The starting design is a 71-residue minibinder that lays a four-stranded sheet against its target, molybdenum cofactor guanylyltransferase.

Target sequence: MPSKDNVVGVVLAGGQGRRMGYADKPLITLAGKTLLEHVVQRVGPQCANLLINANGDPKRFQQCDLPVVADGMADNPGPLAGILAGLDWVALRHPRATHIVSVPVDVPFIPFDLVKNLVRAIGNNHVLARAFSSGRAHPVVGLWPIEIRSELRHQLVHHDIRKIDHFTSAFSMADVNFDGIPDPFFNVNTPKDRDEAEQILLRRE

Starting binder sequence: MKIKIGDKLELIFENKNYEVAAQYDKKLKVYMMLVIEKFKDGSAKIISFMQSKDKKEVEKEIRKQIKKIKK

Here is the predicted structure of the unmutated complex.
């Protein structure tokens, strides 16, 4: 069944920094590294391979030396389009992969044991797994089987489903708890969030 | 042209700038096709897709896309 050797990471970097007043959220720095670099460094070792899902000029990420895959669904923005693009690209480029793990770029404290615990929770009894912490699910942080892509494409194109929870409600889901201080899935959405995250990182360095 | 569609997503046609891939999904019993645009820096974009239970419909779309990207 799934193991980290069969999981490819997809960093969802297609979001915008406009809520924070930044032109490019993945490139916001915390303690000398970009948000993208923090996430790549935490997730990359947990996966067989890693890619970045983003639209726009991929040269802005060339320091990461990772594939950048854009989605073609301009009329259906959101994480599901990026997840589908990742699933399709991985299905073609990594034929031995069984799953992708999706992670958003704005979660710099992603656990170092994320993939291991998501894979374990799926076992033989669940189709999907997602992260859970502090009393709530984190649907964008999840484990997706490659074979789900046909149903996902159908729902995005023909039923205009945009919310992850709507799509995943049809499948058996494992909620996987990750405890920690700070919350491992703390989002960096505002300048205040960035300052808080940077202080946490500086105390640990 | 003769089009072979297997159980795994595999390339049917490729040139410098484009890939066309197809698969039969046994679980959902549908045929599917993707067109991928490639860029010099190694990045990619999925620019077209189709899936249908009707094999001939998907084969027709594959031929249409290959003709389009050869131009």
């Amino acid at each position: 069944m799934p193991s980290k050797d069969n999981v490819v990471g997809v960093v969802l970097a297609g979001g915008q920094g406009r809520r924070m007043g930044y032109a490019d959220k993945p490139l916001i720095t915390l303690a000398g590294k970009t948000l993208l670099e923090h996430v790549v460094q935490r997730v990359g070792p947990q996966c067989a391979n890693l890619l970045i899902n983003a639209n726009g000029d991929p040269k802005r990420f060339q320091q990461c030396d990772l594939p950048v895959v854009a989605d073609g669904m301009a009329d259906n923005p959101g994480p599901l389009a990026g997840i589908l693009a990742g699933l399709d690209w991985v299905a073609l480029r990594h034929p031995r992969a069984t799953h992708i793990v999706s992670v958003p770029v704005d979660v710099p404290f992603i656990p170092f044991d994320l993939v291991k615990n998501l894979v374990r929770a799926i076992g033989n009894n669940h189709v999907l797994a997602r992260a859970f912490s502090s009393g709530r699910a984190h649907p964008v942080v999840g484990l997706w089987p490659i074979e789900i892509r046909s149903e996902l494409r159908h729902q995005l194109v023909h039923h205009d489903i945009r919310k992850i929870d709507h799509f995943t409600s049809a499948f058996s889901m494992a909620d996987v708890n990750f405890d920690g201080i700070p919350d491992p899935f703390f989002n960096v959405n505002t300048p205040k969030d960035r300052d808080e995250a940077e202080q946490i990182l500086l105390r640990r360095e | 042209m003769k089009i072979k569609i297997g159980d795994k997503l595999e390339l049917i046609f490729e040139n410098k700038n484009y890939e066309v891939a197809a698969q039969y999904d046994k679980k959902l019993k549908v045929y599917m096709m993707l067109v991928i645009e490639k860029f010099k820096d190694g990045s990619a974009k999925i620019i077209s897709f189709m899936q249908s239970k009707d094999k001939k419909e998907v084969e027709k779309e594959i031929r249409k896309q290959i003709k389009k990207i050869k131009k």

On the binder's fourth strand, Ala44 and Ile46 form backbone hydrogen bonds with target Val68, Ala70 and Gly72. Binder Leu9, Leu11 and Ala21 gather around Leu92 on a target helix, while binder Gln23, Asp25 and Gln51 make hydrogen bonds to another helix, which carries Arg149, Ser150 and Arg153. All structures and binding outcomes here are computational predictions, and none has been measured.

## Ser43Val

Binder Ser43, on the fourth strand, rests against target Pro58 and Val68. With valine in its place, predicted affinity decreases, and the starting design remains the current lead. The mutant cannot be placed reliably on the target, so poor accommodation of the branched side chain is only a possible explanation.

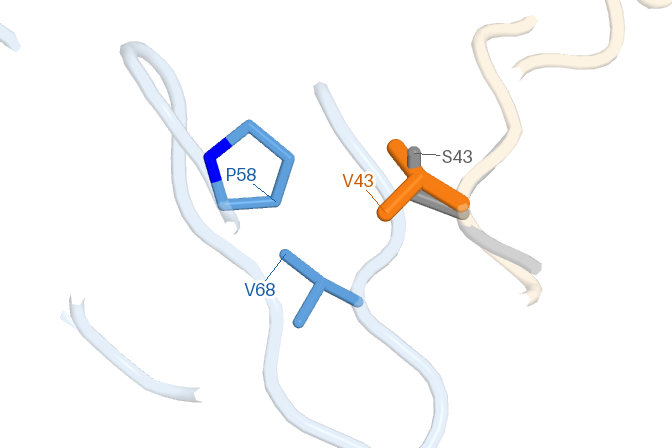
Ser43Val beside target Pro58 and Val68, with the old side chain in gray, the new one in orange and target residues in blue. Throughout, dashed lines are the polar contacts of just the one model drawn; the text counts only contacts that most of the models share.

## Leu34Phe

Leu34 projects from the binder's third strand onto target Asp88. Phenylalanine here is expected to hurt badly and is not kept. No dependable model of the complex emerges, but the rigid ring may need more room than the helix leaves.

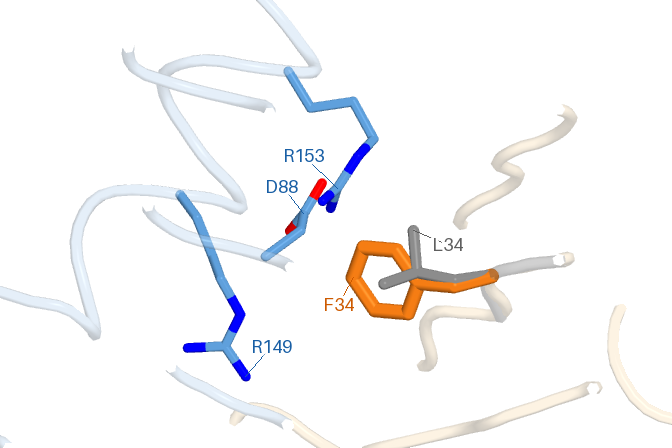
Leu34Phe, overlaid on the earlier design's pose, with target Asp88, Arg149 and Arg153.

## Leu9Trp

This mutant puts tryptophan in a binder loop, where Leu9 touches target Ala91 and Leu92. Predicted affinity decreases sharply, so leucine stays. The binding arrangement becomes uncertain, perhaps because this small hydrophobic patch cannot accommodate a bulky indole.

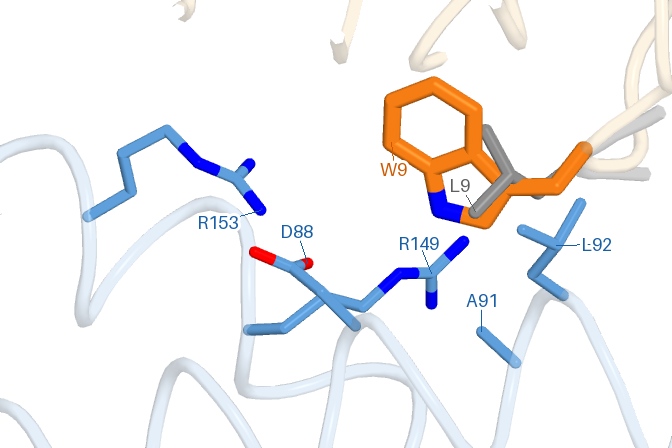
Leu9Trp with target Asp88, Ala91, Leu92, Arg149 and Arg153.

## Ala44Glu

Binder Ala44 pairs with target Val68 and Ala70 through its backbone. Changing it to glutamate increases predicted affinity, and this mutant becomes the current lead.

The backbone pairing survives, and the new side chain adds a hydrogen bond to target Trp89 and a salt bridge with target Arg93. A carboxylate suits both an indole NH and a positive guanidinium group, which probably outweighs the loss of contact between binder Ala21 and target Leu92.

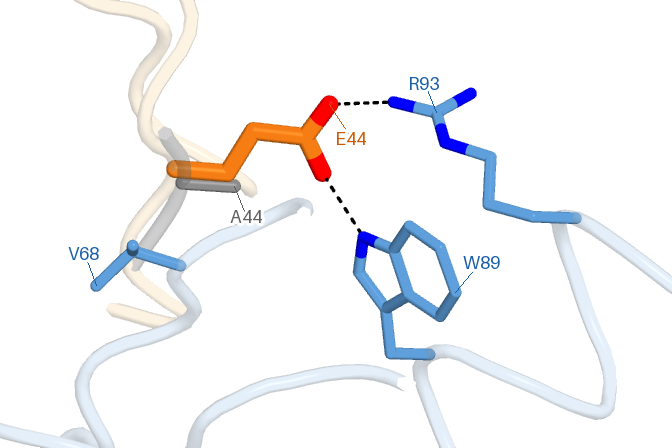
Ala44Glu with target Val68, Trp89 and Arg93.

## Phe49Glu/Gln51Tyr

On the binder's fourth strand, Phe49 lies against target Met73, Arg153 and Val157, while Gln51 hydrogen-bonds to target Arg153 and the backbone of Ser150. Together these mutations bring a large decrease in predicted affinity, and neither is kept.

Glu49 forms a salt bridge with target Arg153 but also approaches the negative Asp88. Tyr51 trades the original hydrogen bonds for new ones to target His154 and His158. Charge repulsion, the loss of glutamine's bonds, or both could be responsible.

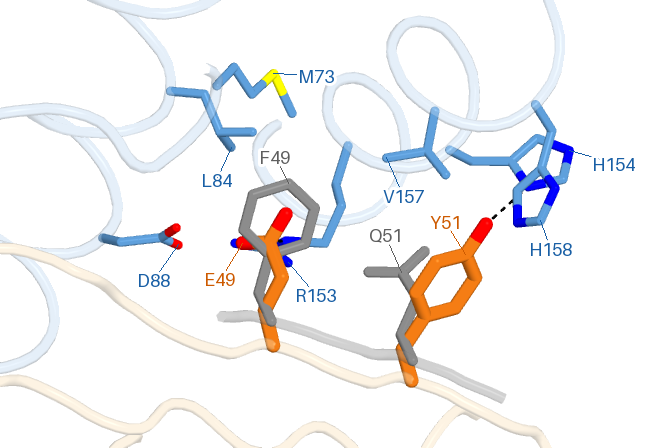
Phe49Glu/Gln51Tyr amid target residues including Met73, Asp88, Arg153, His154 and His158.

## Lys45Phe

Binder Lys45 sits between the backbone-paired residues of the fourth strand and touches target Ala70. Substituting phenylalanine is expected to hurt greatly, leaving the current lead unchanged. The new contacts cannot be read with confidence, though a ring here might disturb the neighboring strand pairing.

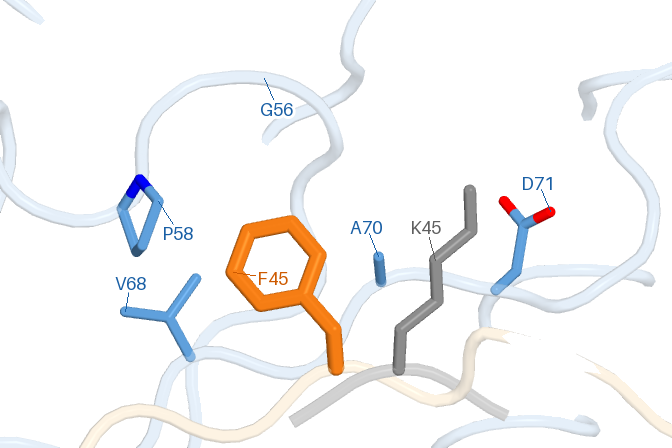
Lys45Phe with target Gly56, Pro58, Val68, Ala70 and Asp71.

## Ile46Trp

Binder Ile46 bonds through its backbone to target Ala70 and Gly72, and its side chain meets Ala85. Predicted affinity decreases with tryptophan, so isoleucine is retained.

The backbone bonds persist, but the ring lies against target Val69, Asp88 and Trp89 instead of Ala85, and binder Phe49 loses contact with target Arg153. The added bulk seems to shift the fit beyond its own site.

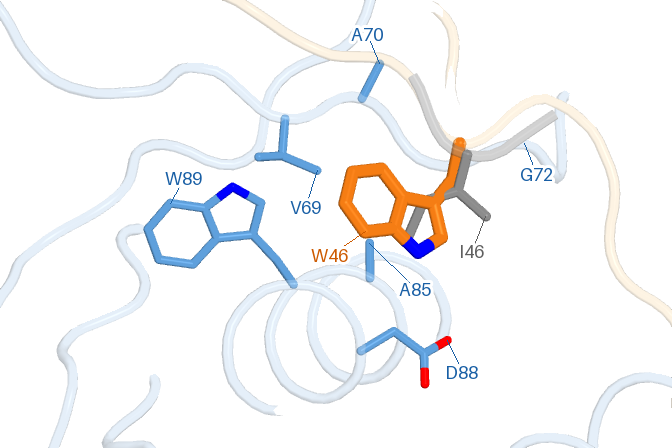
Ile46Trp with target Val69, Ala70, Gly72, Ala85, Asp88 and Trp89.

## Leu34Asp/Glu44Arg

In the current lead, Leu34 touches target Asp88, and the Glu44 side chain engages target Trp89 and Arg93. The double mutant shows a steep decrease in predicted affinity and is set aside. It yields no trustworthy bound structure, but each mutation could bring like charges together: binder Asp34 with target Asp88, and binder Arg44 with target Arg93.

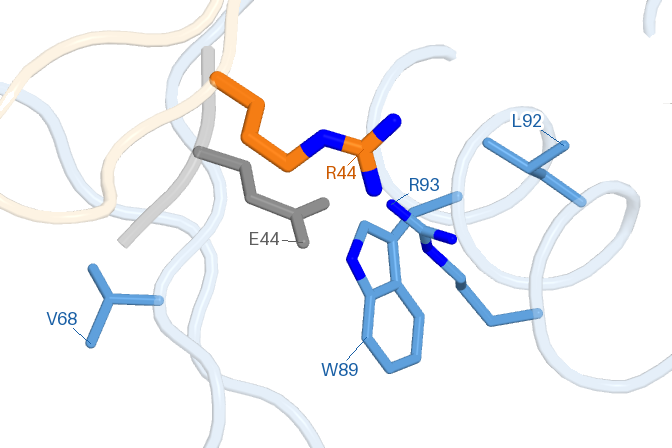
Glu44Arg with target Val68, Trp89, Leu92 and Arg93.

## Ile36Lys

Ile36, on the binder's third strand, only grazes target Leu92. Lysine is expected to hurt severely and is not carried forward. How this mutant would sit is unclear, and so faint an original contact does not explain the result. Isoleucine may support the binder's sheet or suit the largely nonpolar surroundings.

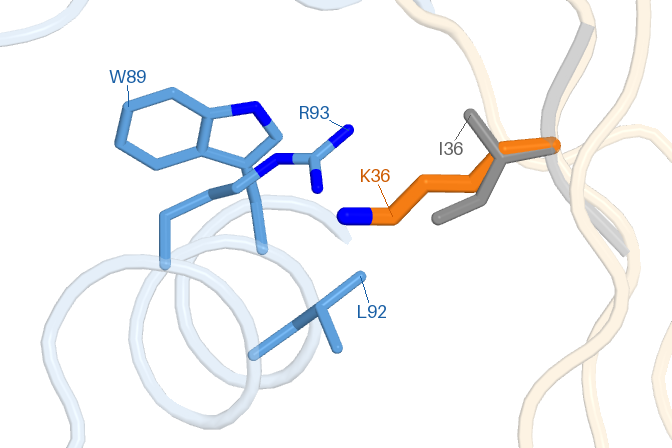
Ile36Lys, superimposed on the earlier design's pose, with target Trp89, Leu92 and Arg93.

## Glu19Ala/Phe49Ser

Glu19, on the binder's second strand, forms a salt bridge with target Arg93, and binder Phe49 contacts target Met73, Arg153 and Val157. Shortening both increases predicted affinity, so these mutations join Ala44Glu in the current lead.

Ala19 has no lasting target contact, and Ser49 just brushes target Arg153. Elsewhere, binder Glu14 takes up a salt bridge with target Arg93, binder Ala21 regains target Leu92, and binder Glu44 settles against target Trp89. Smaller side chains may let the sheet seat better, although neither mutation can be credited alone.

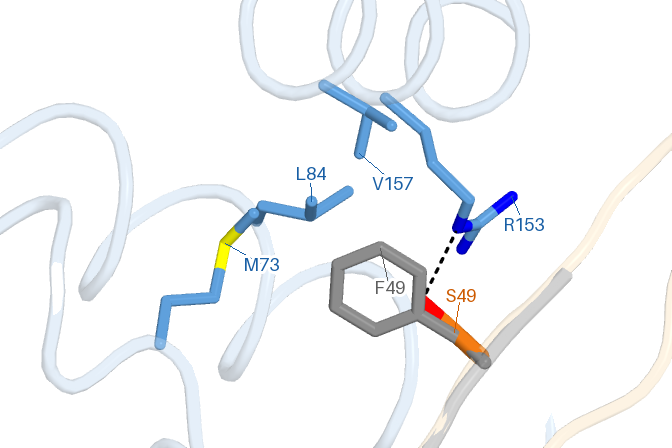
Phe49Ser with target Met73, Leu84, Arg153 and Val157.

## Ser43Phe/Glu44Tyr

Aromatic rings replace binder Ser43, which touches target Pro58 and Val68, and binder Glu44, whose side chain bonds to target Trp89 and Arg93. The pair is expected to hurt, and the current lead stands.

Phe43 adds contact with target Ala70. Tyr44 keeps the backbone pairing and still leans on target Trp89, but without a hydrogen bond to it. Target Arg93 loses its salt bridges to binder positions 14 and 44, suggesting that extra packing does not repay the lost polar interactions.

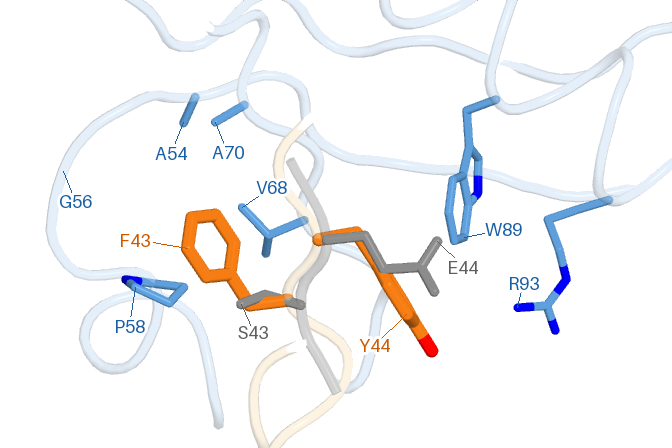
Ser43Phe/Glu44Tyr with target residues including Pro58, Val68, Ala70, Trp89 and Arg93.

## Asp25Gln/Ile36Met

Asp25, on the binder's second strand, hydrogen-bonds to target Ser150, while binder Ile36 lightly contacts target Leu92. Predicted affinity decreases greatly when both change, and the pair is dropped.

Gln25 touches target Ser150 without the hydrogen bond, and Met36 reaches target Trp89. The cost may come from the missing bond or from replacing a strand-favoring isoleucine with a more flexible residue.

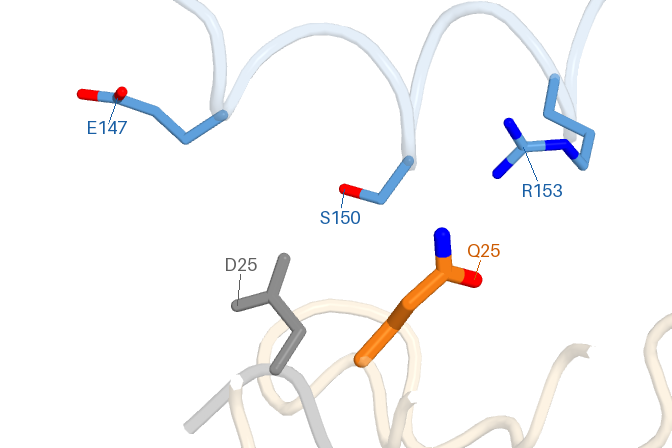
Asp25Gln with target Glu147, Ser150 and Arg153.

## Leu28Glu/Gln51Glu

Leu28, in a binder loop, rests on target Ser150, and binder Gln51 hydrogen-bonds to target Ser150 and Arg153. Glutamate at both positions is expected to hurt substantially, so neither is adopted.

Glu28 still meets target Ser150 but lies near the like charge of Glu151. Glu51 makes only glancing contact with the helix. Repulsion may contribute, as may the loss of glutamine's amide, which can donate a hydrogen bond where a carboxylate cannot.

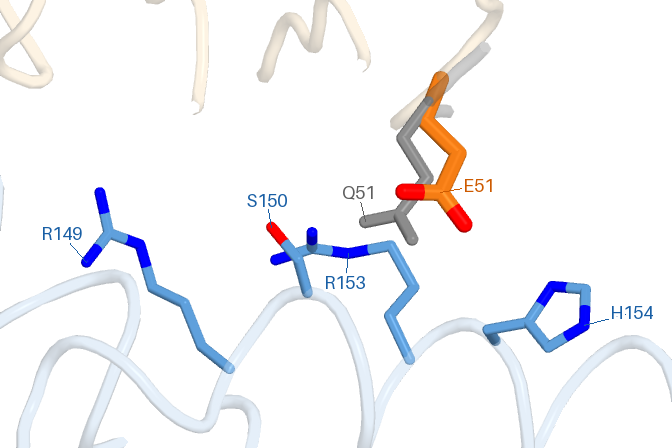
Gln51Glu with target Arg149, Ser150, Arg153 and His154.

## Asp41Leu/Lys45Tyr

Asp41, in a binder loop, lies near the similarly charged target Asp57, and binder Lys45 touches target Ala70. This mutant's predicted affinity decreases sharply, and both original residues stay.

Leu41 removes the charge pairing and contacts target Gln62, while Tyr45 keeps target Ala70 and hydrogen-bonds to the backbone of Gly56. However, binder Ile46 loses its backbone bond to target Gly72. Along with Lys45Phe, this suggests that a ring at position 45 strains the strand pairing, though Asp41Leu may share the blame.

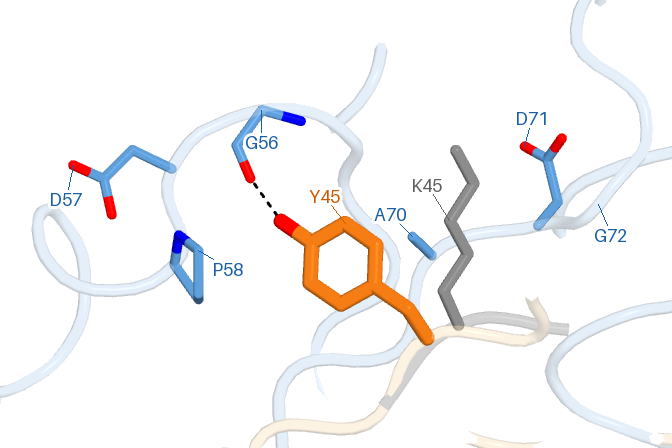
Lys45Tyr with target Gly56, Asp57, Pro58, Ala70, Asp71 and Gly72.

## Leu28Asn

Here asparagine replaces binder Leu28, whose nonpolar side chain lies against target Ser150. Predicted affinity increases greatly, and the mutation enters the current lead.

Asn28 hydrogen-bonds to target Ser150, and binder Met32 now touches that serine too. A neutral amide probably suits this site because it gives the serine a polar partner without placing negative charge near target Glu151, as glutamate does.

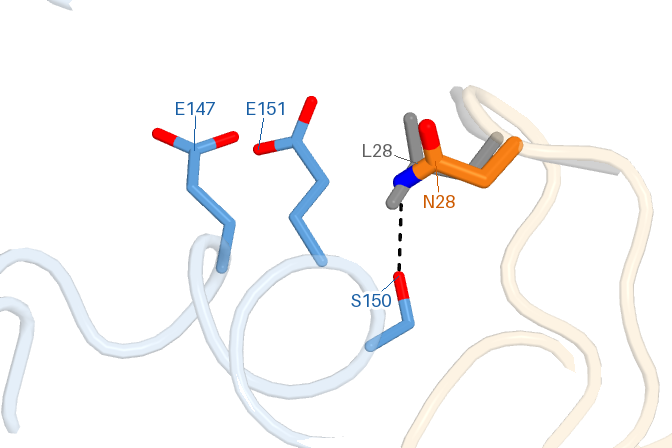
Leu28Asn with target Glu147, Ser150 and Glu151.

## Glu14Trp/Gln51Leu

Glu14, on the binder's first strand, forms a salt bridge with target Arg93, and binder Gln51 hydrogen-bonds to target Ser150 and Arg153. Making both hydrophobic is expected to hurt badly, and the current lead is retained. No reliable bound arrangement is found. Neither new side chain could reproduce the old polar interactions, a plausible cause, but their effects cannot be separated.

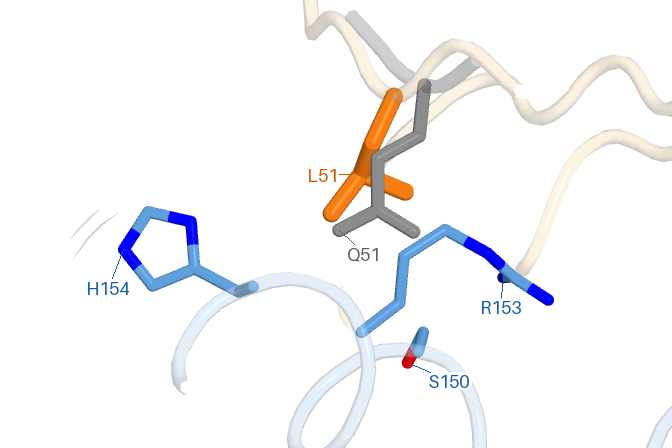
Gln51Leu with target Ser150, Arg153 and His154.

## What the predictions favor

The best design overall is Glu19Ala/Leu28Asn/Ala44Glu/Phe49Ser, with a confidently modelled interface and a predicted affinity far above that of the start.

Final binder sequence: MKIKIGDKLELIFENKNYAVAAQYDKKNKVYMMLVIEKFKDGSEKIISSMQSKDKKEVEKEIRKQIKKIKK

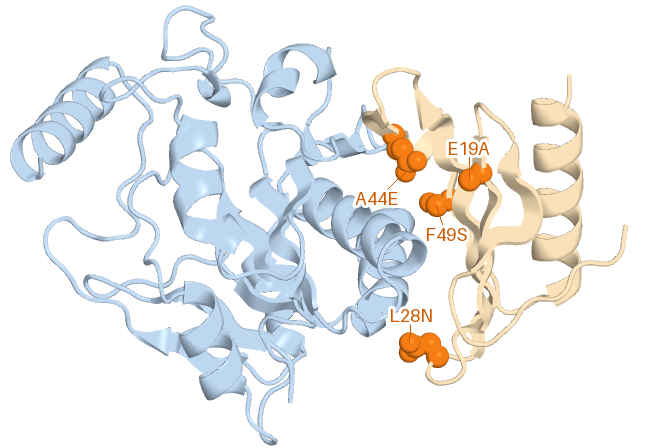
The final complex, with the target in pale blue, the binder in pale orange and side chains that differ from the start as orange spheres.

The predictions favor a binder strand that pairs through positions 44 and 46 with the backbone of target Val68, Ala70 and Gly72. Along it, they prefer a small serine at 43, and lysine at 45 and isoleucine at 46 over aromatic rings.

Against the target helix bearing Trp89, Leu92 and Arg93, they favor glutamate at binder position 44, with Glu14 as another partner for the arginine. Aliphatic residues suit the surrounding binder positions: leucine at 9, 11 and 34, and isoleucine at 36. Around target Ser150 and Arg153, the preferred binder residues are hydrogen-bond partners, namely Asn28, Asp25 and Gln51, although the last two are changed only in double mutants. Small residues at binder positions 19 and 49 are favored as a pair.

The changes expected to hurt are bulky rings at binder positions 9, 34, 45 and 46, lysine at 36, and probably acidic groups near target Asp88 or Glu151. Across the interface, new contacts tend not to raise predicted affinity when they come at the cost of existing hydrogen bonds.